# Mutating a minibinder against a nucleotide pyrophosphohydrolase

Our target is a nucleotide pyrophosphohydrolase from a Candidatus Pacearchaeota archaeon.

Target sequence: MSLKDIQNETDEWVRGFTTSYWTPHEIAVRLAEETGEVAREVNHLYGPKKKKLEEPDNNLGNELADVLFTVVCMANREGIDLQKAWDEMMSKKHYGRDADRFEKRRD

Starting binder: SKEKALSYISESIHDAGFVSEEDANKFAELALRLVREGKSSQEAHAEIRRQLMRIAREKGAEEAAEDALARIRWQLVQLVDANN

Predicted structure:
């Protein structure tokens, strides 16, 4: 599934609403909130022992998905092709005219 | 596809509640014409916004028009991509 597929799926889901589309300010505030939820979950995972027995192991995954969904909502609202933006960003980091002066990635 | 993007554009504008289905279809056809003329999705969006907001101001429907304009931005990107 590509970033374009995710943008299309998110757009289709949002089109099912009868309410107003979120404003850019509302999306930005939600992004900050969802980022905070990621931080909260990281603290749970790597602090003193703290998961209850019935909590699923995918809580961080859910919070990361909420962050991604919010980013995609903003991109769709603003007409931003995330794949193109990603490729341009990565080109500057890995494949720009100075690529031979940067250590090649082995992530 | 072109047809899917045009349908979504027309539906979004019609669902705003202040233009007829026929006029919403005309906005979708405007989008296609602008894209065929080589306009970017942003340029097409700006022109559609100009025309739709004129109608919306006459009807006191500016907020509904802004919502519709937001809803079509991604589909205008898809329309440009499909035209290439």
């Amino acid at each position: 599934m590509s970033l374009k597929d995710i943008q299309n799926e998110t757009d289709e889901w949002v089109r099912g609403f009868t309410t107003s589309y979120w404003t850019p300010h509302e999306i930005a505030v939600r992004l900050a909130e969802e980022t905070g939820e990621v931080a909260r979950e990281v603290n749970h995972l790597y602090g003193p022992k703290k998961k209850k027995l019935e909590e699923p192991d995918n809580n961080l995954g859910n919070e990361l998905a909420d962050v991604l969904f919010t980013v995609v909502c903003m991109a769709n609202r603003e007409g931003i092709d995330l794949q193109k933006a990603w490729d341009e960003m990565m080109s500057k980091k890995h494949y720009g005219r100075d690529a031979d002066r940067f250590e090649k990635r082995r992530d | 596809s072109k047809e899917k993007a045009l349908s979504y554009i027309s539906e979004s504008i019609h669902d705003a509640g202040f233009v007829s289905e026929e006029d919403a279809n005309k906005f979708a056809e405007l989008a296609l014409r602008l894209v065929r003329e080589g306009k970017s999705s942003q340029e097409a969006h700006a022109e559609i916004r100009r025309q739709l907001m004129r109608i919306a101001r006459e009807k006191g429907a500016e907020e509904a028009a802004e919502d519709a304009l937001a809803r079509i931005r991604w589909q205008l990107v898809q329309l440009v991509d499909a035209n290439n």

Every structure and binding effect here is predicted by computer; none is measured at the bench.

## Y8D/A70S/W74D

We begin by turning two binder aromatics into aspartates and Ala70 into serine. Tyr8 lies against the target's Glu12 and Arg15, Ala70 against its Tyr21 and Arg77. Trp74 covers target Gln7, Asp11, Asn76 and Asp81 and hydrogen-bonds to Asn8.

In silico, this mutant underperforms our baseline, the starting design, and its placement is uncertain. Plausibly, small acids are poor substitutes for broad rings beside acidic target residues.

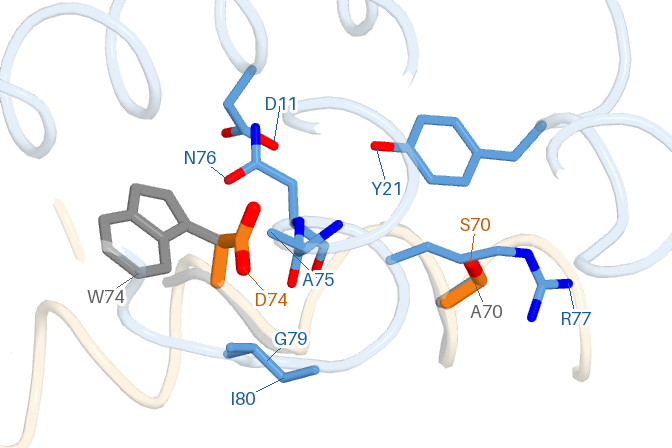
W74D and A70S on the earlier pose near target Asp11, Tyr21 and Asn76, with old side chains gray, new ones orange and target residues blue. Throughout, dashed lines are the polar contacts of just the one model drawn; a bond that most other predictions lack is treated as absent in the text.

## S12L/R73A/D81A

Here, polar binder residues become nonpolar. Ser12 hydrogen-bonds to target Arg15, Arg73 forms a salt bridge with target Glu78, and Asp81 pairs with target Lys4 and Lys84.

The mutant underperforms, with no reliable docking. Lost polar partnerships may be responsible, but we cannot separate them.

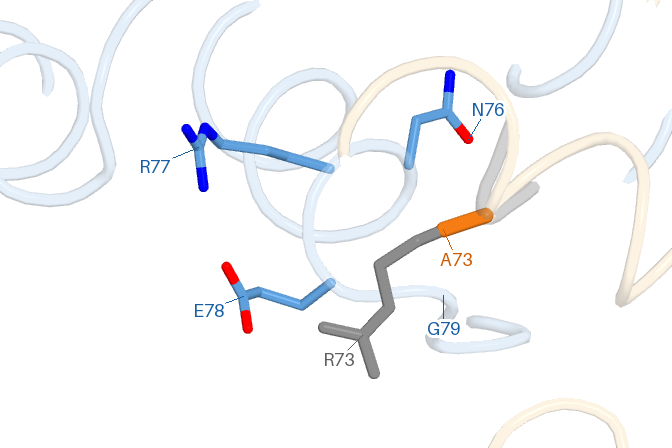
R73A on the earlier pose, beside target Arg77 and Glu78.

## E11R/R71H/D81R

Now we reverse the charges of binder Glu11, which pairs with target Arg15, and binder Asp81, partner of those lysines. Histidine replaces Arg71, which hydrogen-bonds to the target backbone at Val14 and Thr19 and leans on Tyr21.

This combination underperforms the baseline. No trustworthy arrangement emerges, though arginines facing positive target residues could well be repelled.

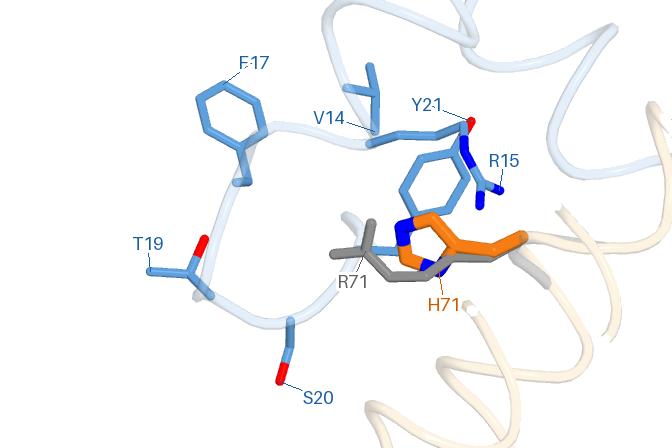
R71H on the earlier pose, near target Val14, Thr19 and Tyr21.

## R73S

Consider binder Arg73 alone, shortened to serine. It rests against target Arg77 and Glu78, engaging both the charge and the backbone of the glutamate.

R73S outperforms in silico and becomes the baseline. Serine sits against target Arg77 and hydrogen-bonds to its backbone. Elsewhere, binder Asp67 shifts its hydrogen bond from target Tyr21 to Ser20, Arg71 gains one to target Phe17, and Tyr8 loses one to target Arg15. A smaller residue may let the helix settle more comfortably, offsetting the lost salt bridge.

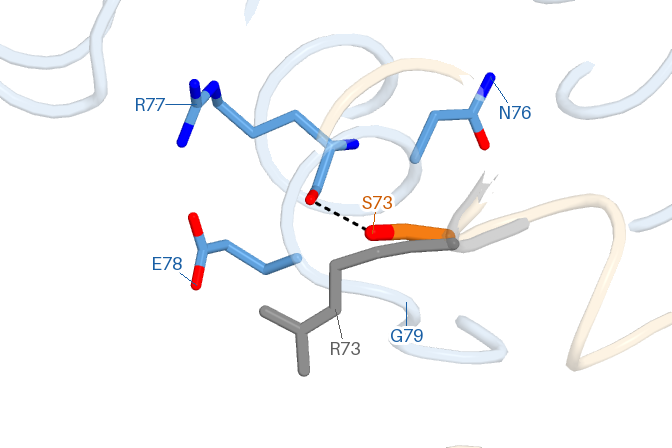
R73S beside target Arg77 and Glu78.

## Q75D

Binder Gln75 hydrogen-bonds to target Asp11. What happens with aspartate there?

The prediction is that it underperforms. Asp75 finds a salt bridge with target Arg15 but sits close to target Asp11, and exchanging a hydrogen bond for repulsion probably outweighs that gain.

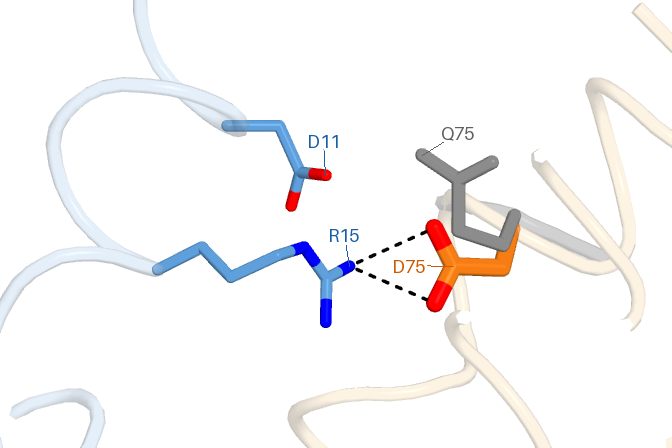
Q75D with target Asp11 and Arg15.

## K4H/Y8W/E11D

On the binder's first helix, Lys4 pairs with target Glu12, while Tyr8 and Glu11 meet target Arg15. They become histidine, tryptophan and aspartate, respectively.

This mutant underperforms by a wide margin and cannot be placed with confidence. Shorter side chains may miss their salt bridges, and tryptophan may be too bulky.

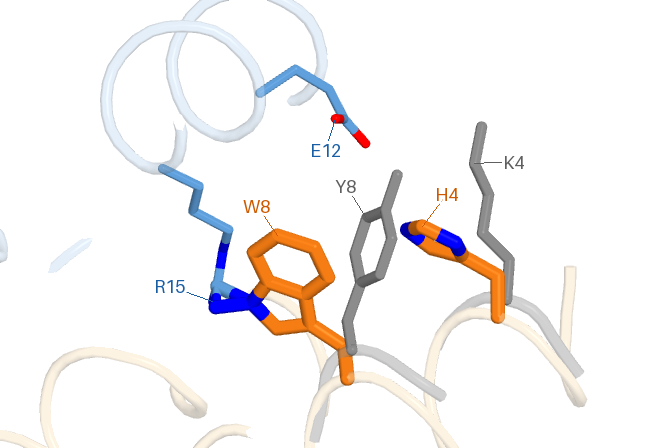
Y8W and K4H with target Glu12 and Arg15.

## S7D/A70G/Q75F

Binder Ser7, without a steady partner, becomes aspartate. Ala70, now only grazing target Ser20, Tyr21 and Arg77, becomes glycine, and Gln75, bonded to target Asp11, becomes phenylalanine.

Together they underperform badly, leaving the docking unresolved. Glycine might loosen the helix, and phenylalanine cannot supply glutamine's hydrogen bond.

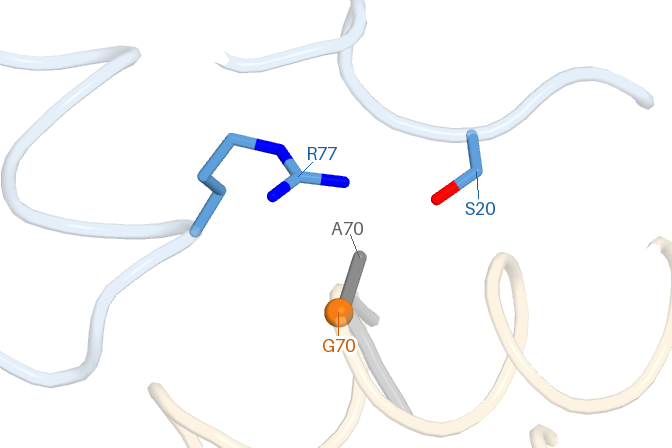
A70G on the earlier pose, near target Ser20 and Arg77.

## A70K/S73A/W74I

Along the binder's fourth helix, lysine replaces the lightly engaged Ala70, alanine replaces Ser73 beside target Arg77, and isoleucine replaces Trp74 over target Gln7, Asp11 and Asn76.

We see severe underperformance and no dependable complex. Losing the serine hydroxyl and the flat indole ring could both contribute.

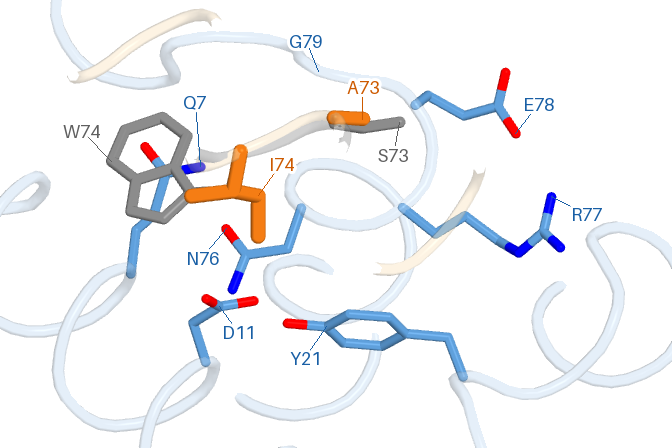
W74I and S73A on the earlier pose, near target Asp11, Asn76 and Arg77.

## A70D/S73K/W74N

The same binder positions, facing the patch around target Asn76 and Arg77, now take aspartate, lysine and asparagine.

This set also underperforms heavily, its geometry uncertain. Asparagine can hydrogen-bond, but presumably covers too little of tryptophan's footprint; the other mutations may add to the cost.

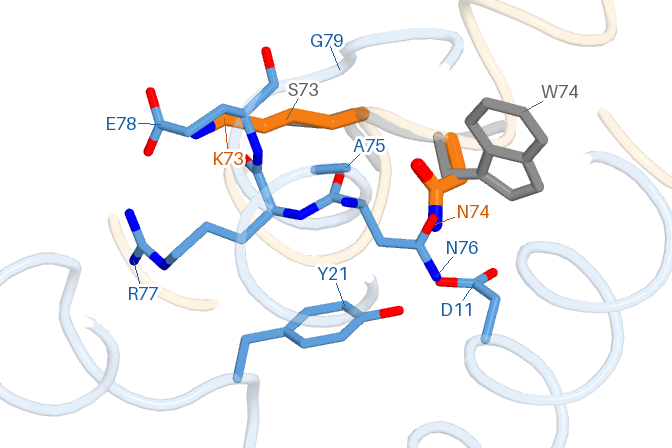
W74N and S73K on the earlier pose, near target Asp11, Asn76 and Glu78.

## A70H

Take binder Ala70 by itself, brushing target Ser20, Tyr21 and Arg77, and make it histidine.

Histidine underperforms alanine. Without a credible placement, we can only suspect that there is little room for a ring.

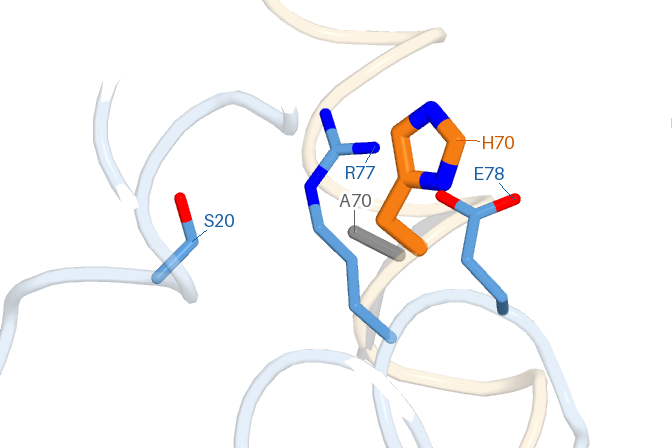
A70H with target Ser20, Arg77 and Glu78.

## W74H

Histidine now replaces binder Trp74, which hydrogen-bonds to target Asn8 and spans Gln7, Asp11, Asn76 and Asp81 around it.

This single mutation underperforms sharply in silico, with no convincing binding mode. Histidine is also aromatic and can donate a hydrogen bond, so tryptophan's larger surface is probably what matters.

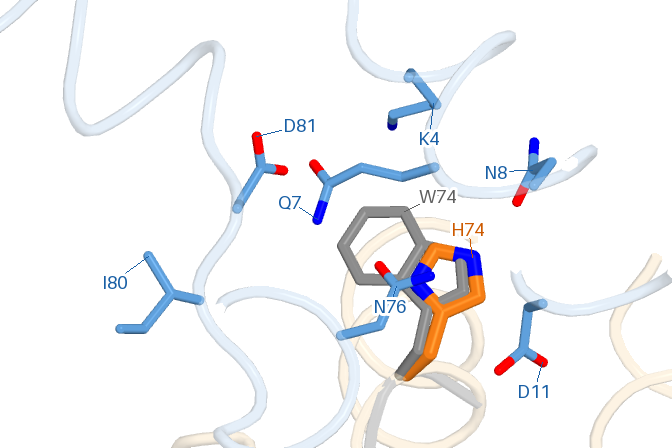
W74H on the earlier pose, among target Gln7, Asn8, Asp11 and Asn76.

## S7N/Y8F/D81L

The binder's unengaged Ser7 becomes asparagine, and Tyr8, against target Arg15, becomes phenylalanine. Leucine replaces binder Asp81, which pairs with target Lys4 and Lys84 near the target's own Asp81.

The result greatly underperforms the baseline, and its position is doubtful. Lost salt bridges are a reasonable suspect, although this mutant does not isolate them.

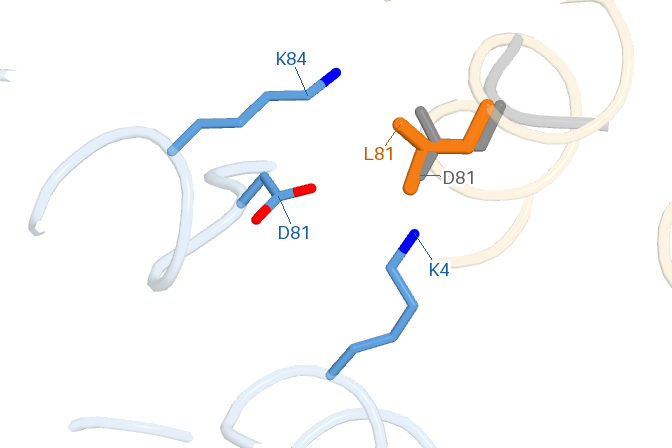
D81L on the earlier pose, near target Lys4, Asp81 and Lys84.

## S12D/D67Q/Q78N

Binder Ser12, currently without a stable contact, becomes aspartate. Asp67, against target Ser20, becomes glutamine, and Gln78, just skimming target Lys4 and Asn8, becomes asparagine.

This mutant outperforms, and its mutations join R73S in the baseline. Asp12 forms a salt bridge with target Arg15, Asn78 hydrogen-bonds to target Lys4 and Asn8, and Gln67 preserves the contacts with target Ser20. The added polar links plausibly help, but no single mutation can claim the credit.

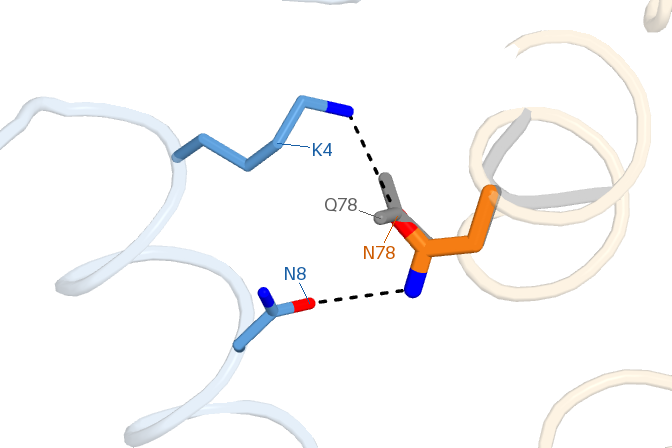
Q78N with target Lys4 and Asn8.

## R71M

Binder Arg71 now hydrogen-bonds to the backbone of target Thr19, touches Ser20 and lies near the like-charged Arg15. It becomes methionine.

In silico, the mutant strongly underperforms and has no well-defined placement. Perhaps, in this sequence, relieving repulsion does not make up for losing the backbone anchor.

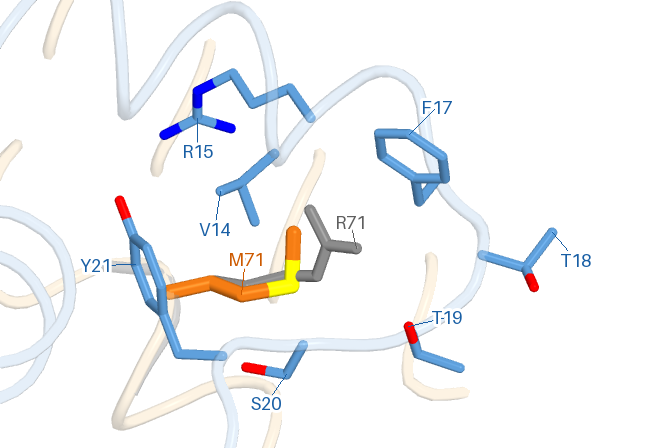
R71M on the earlier pose, near target Arg15, Thr19 and Ser20.

## Y8F/Q67R/S73E

Binder Tyr8, now hydrogen-bonded to target Glu12, becomes phenylalanine. Gln67, on target Ser20, becomes arginine, and Ser73, bonded to the backbone of target Arg77, becomes glutamate.

The combination underperforms by a long way. Phe8 and Glu73 still lie against the target but lose those hydrogen bonds. Arg67 hardly reaches target Ser20, and binder Arg71 no longer rests on it. These losses probably add up.

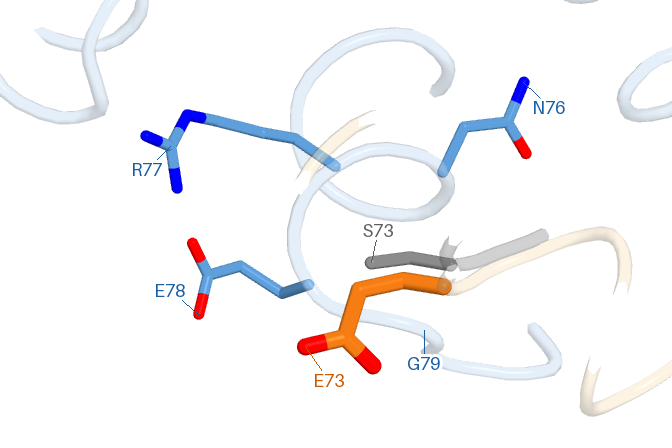
S73E beside target Arg77 and Glu78.

## D15N/R54K/R71M

Binder Asp15 and Arg54, neither in steady contact, become asparagine and lysine. Methionine replaces Arg71 beside target Arg15, Thr19 and Ser20.

This mutant far outperforms the baseline in silico and replaces it. Met71 nestles among target Val14, Arg15, Ser20 and Tyr21, its backbone hydrogen-bonding to Arg15. Uncharged packing could suit this spot, but remember that R71M alone strongly underperforms. One or both companion mutations apparently matter, and the contacts do not tell us why.

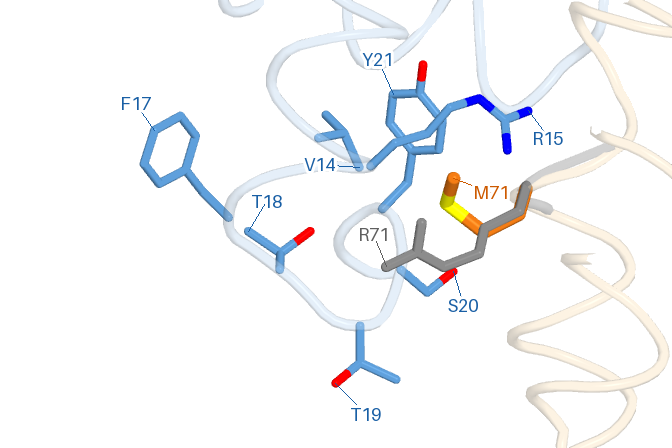
R71M among target Val14, Arg15, Ser20 and Tyr21.

## S12D/D15N/R54K/D67Q/R71M/R73S/Q78N

These mutations make up our best design, which has a confidently modelled interface and far outperforms the start in silico.

Final sequence: SKEKALSYISEDIHNAGFVSEEDANKFAELALRLVREGKSSQEAHAEIRRQLMKIAREKGAEEAAEQALAMISWQLVNLVDANN

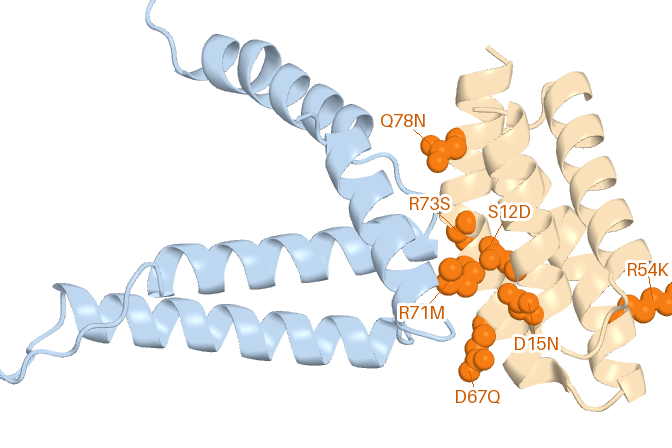
The whole final complex, target pale blue and binder pale orange, with mutated side chains as orange spheres.

So what does this target want? On the binder's fourth helix, the predictions favor a broad tryptophan at 74, a small alanine at 70, a serine at 73 reaching the target backbone, and a neutral glutamine at 75 facing target Asp11. Methionine at 71 is favored only in the company of D15N/R54K; otherwise arginine fares better.

With less certainty, since these positions change only in groups, they favor complementary polar partners around that core: binder Lys4 and Tyr8 for target Glu12, an acid at 12 for target Arg15, and binder Asn78 and Asp81 for target Lys4. They argue against shrinking the ring at 74, adding bulk at 70, placing an acid at 75, or stripping away the surrounding hydrogen bonds and salt bridges.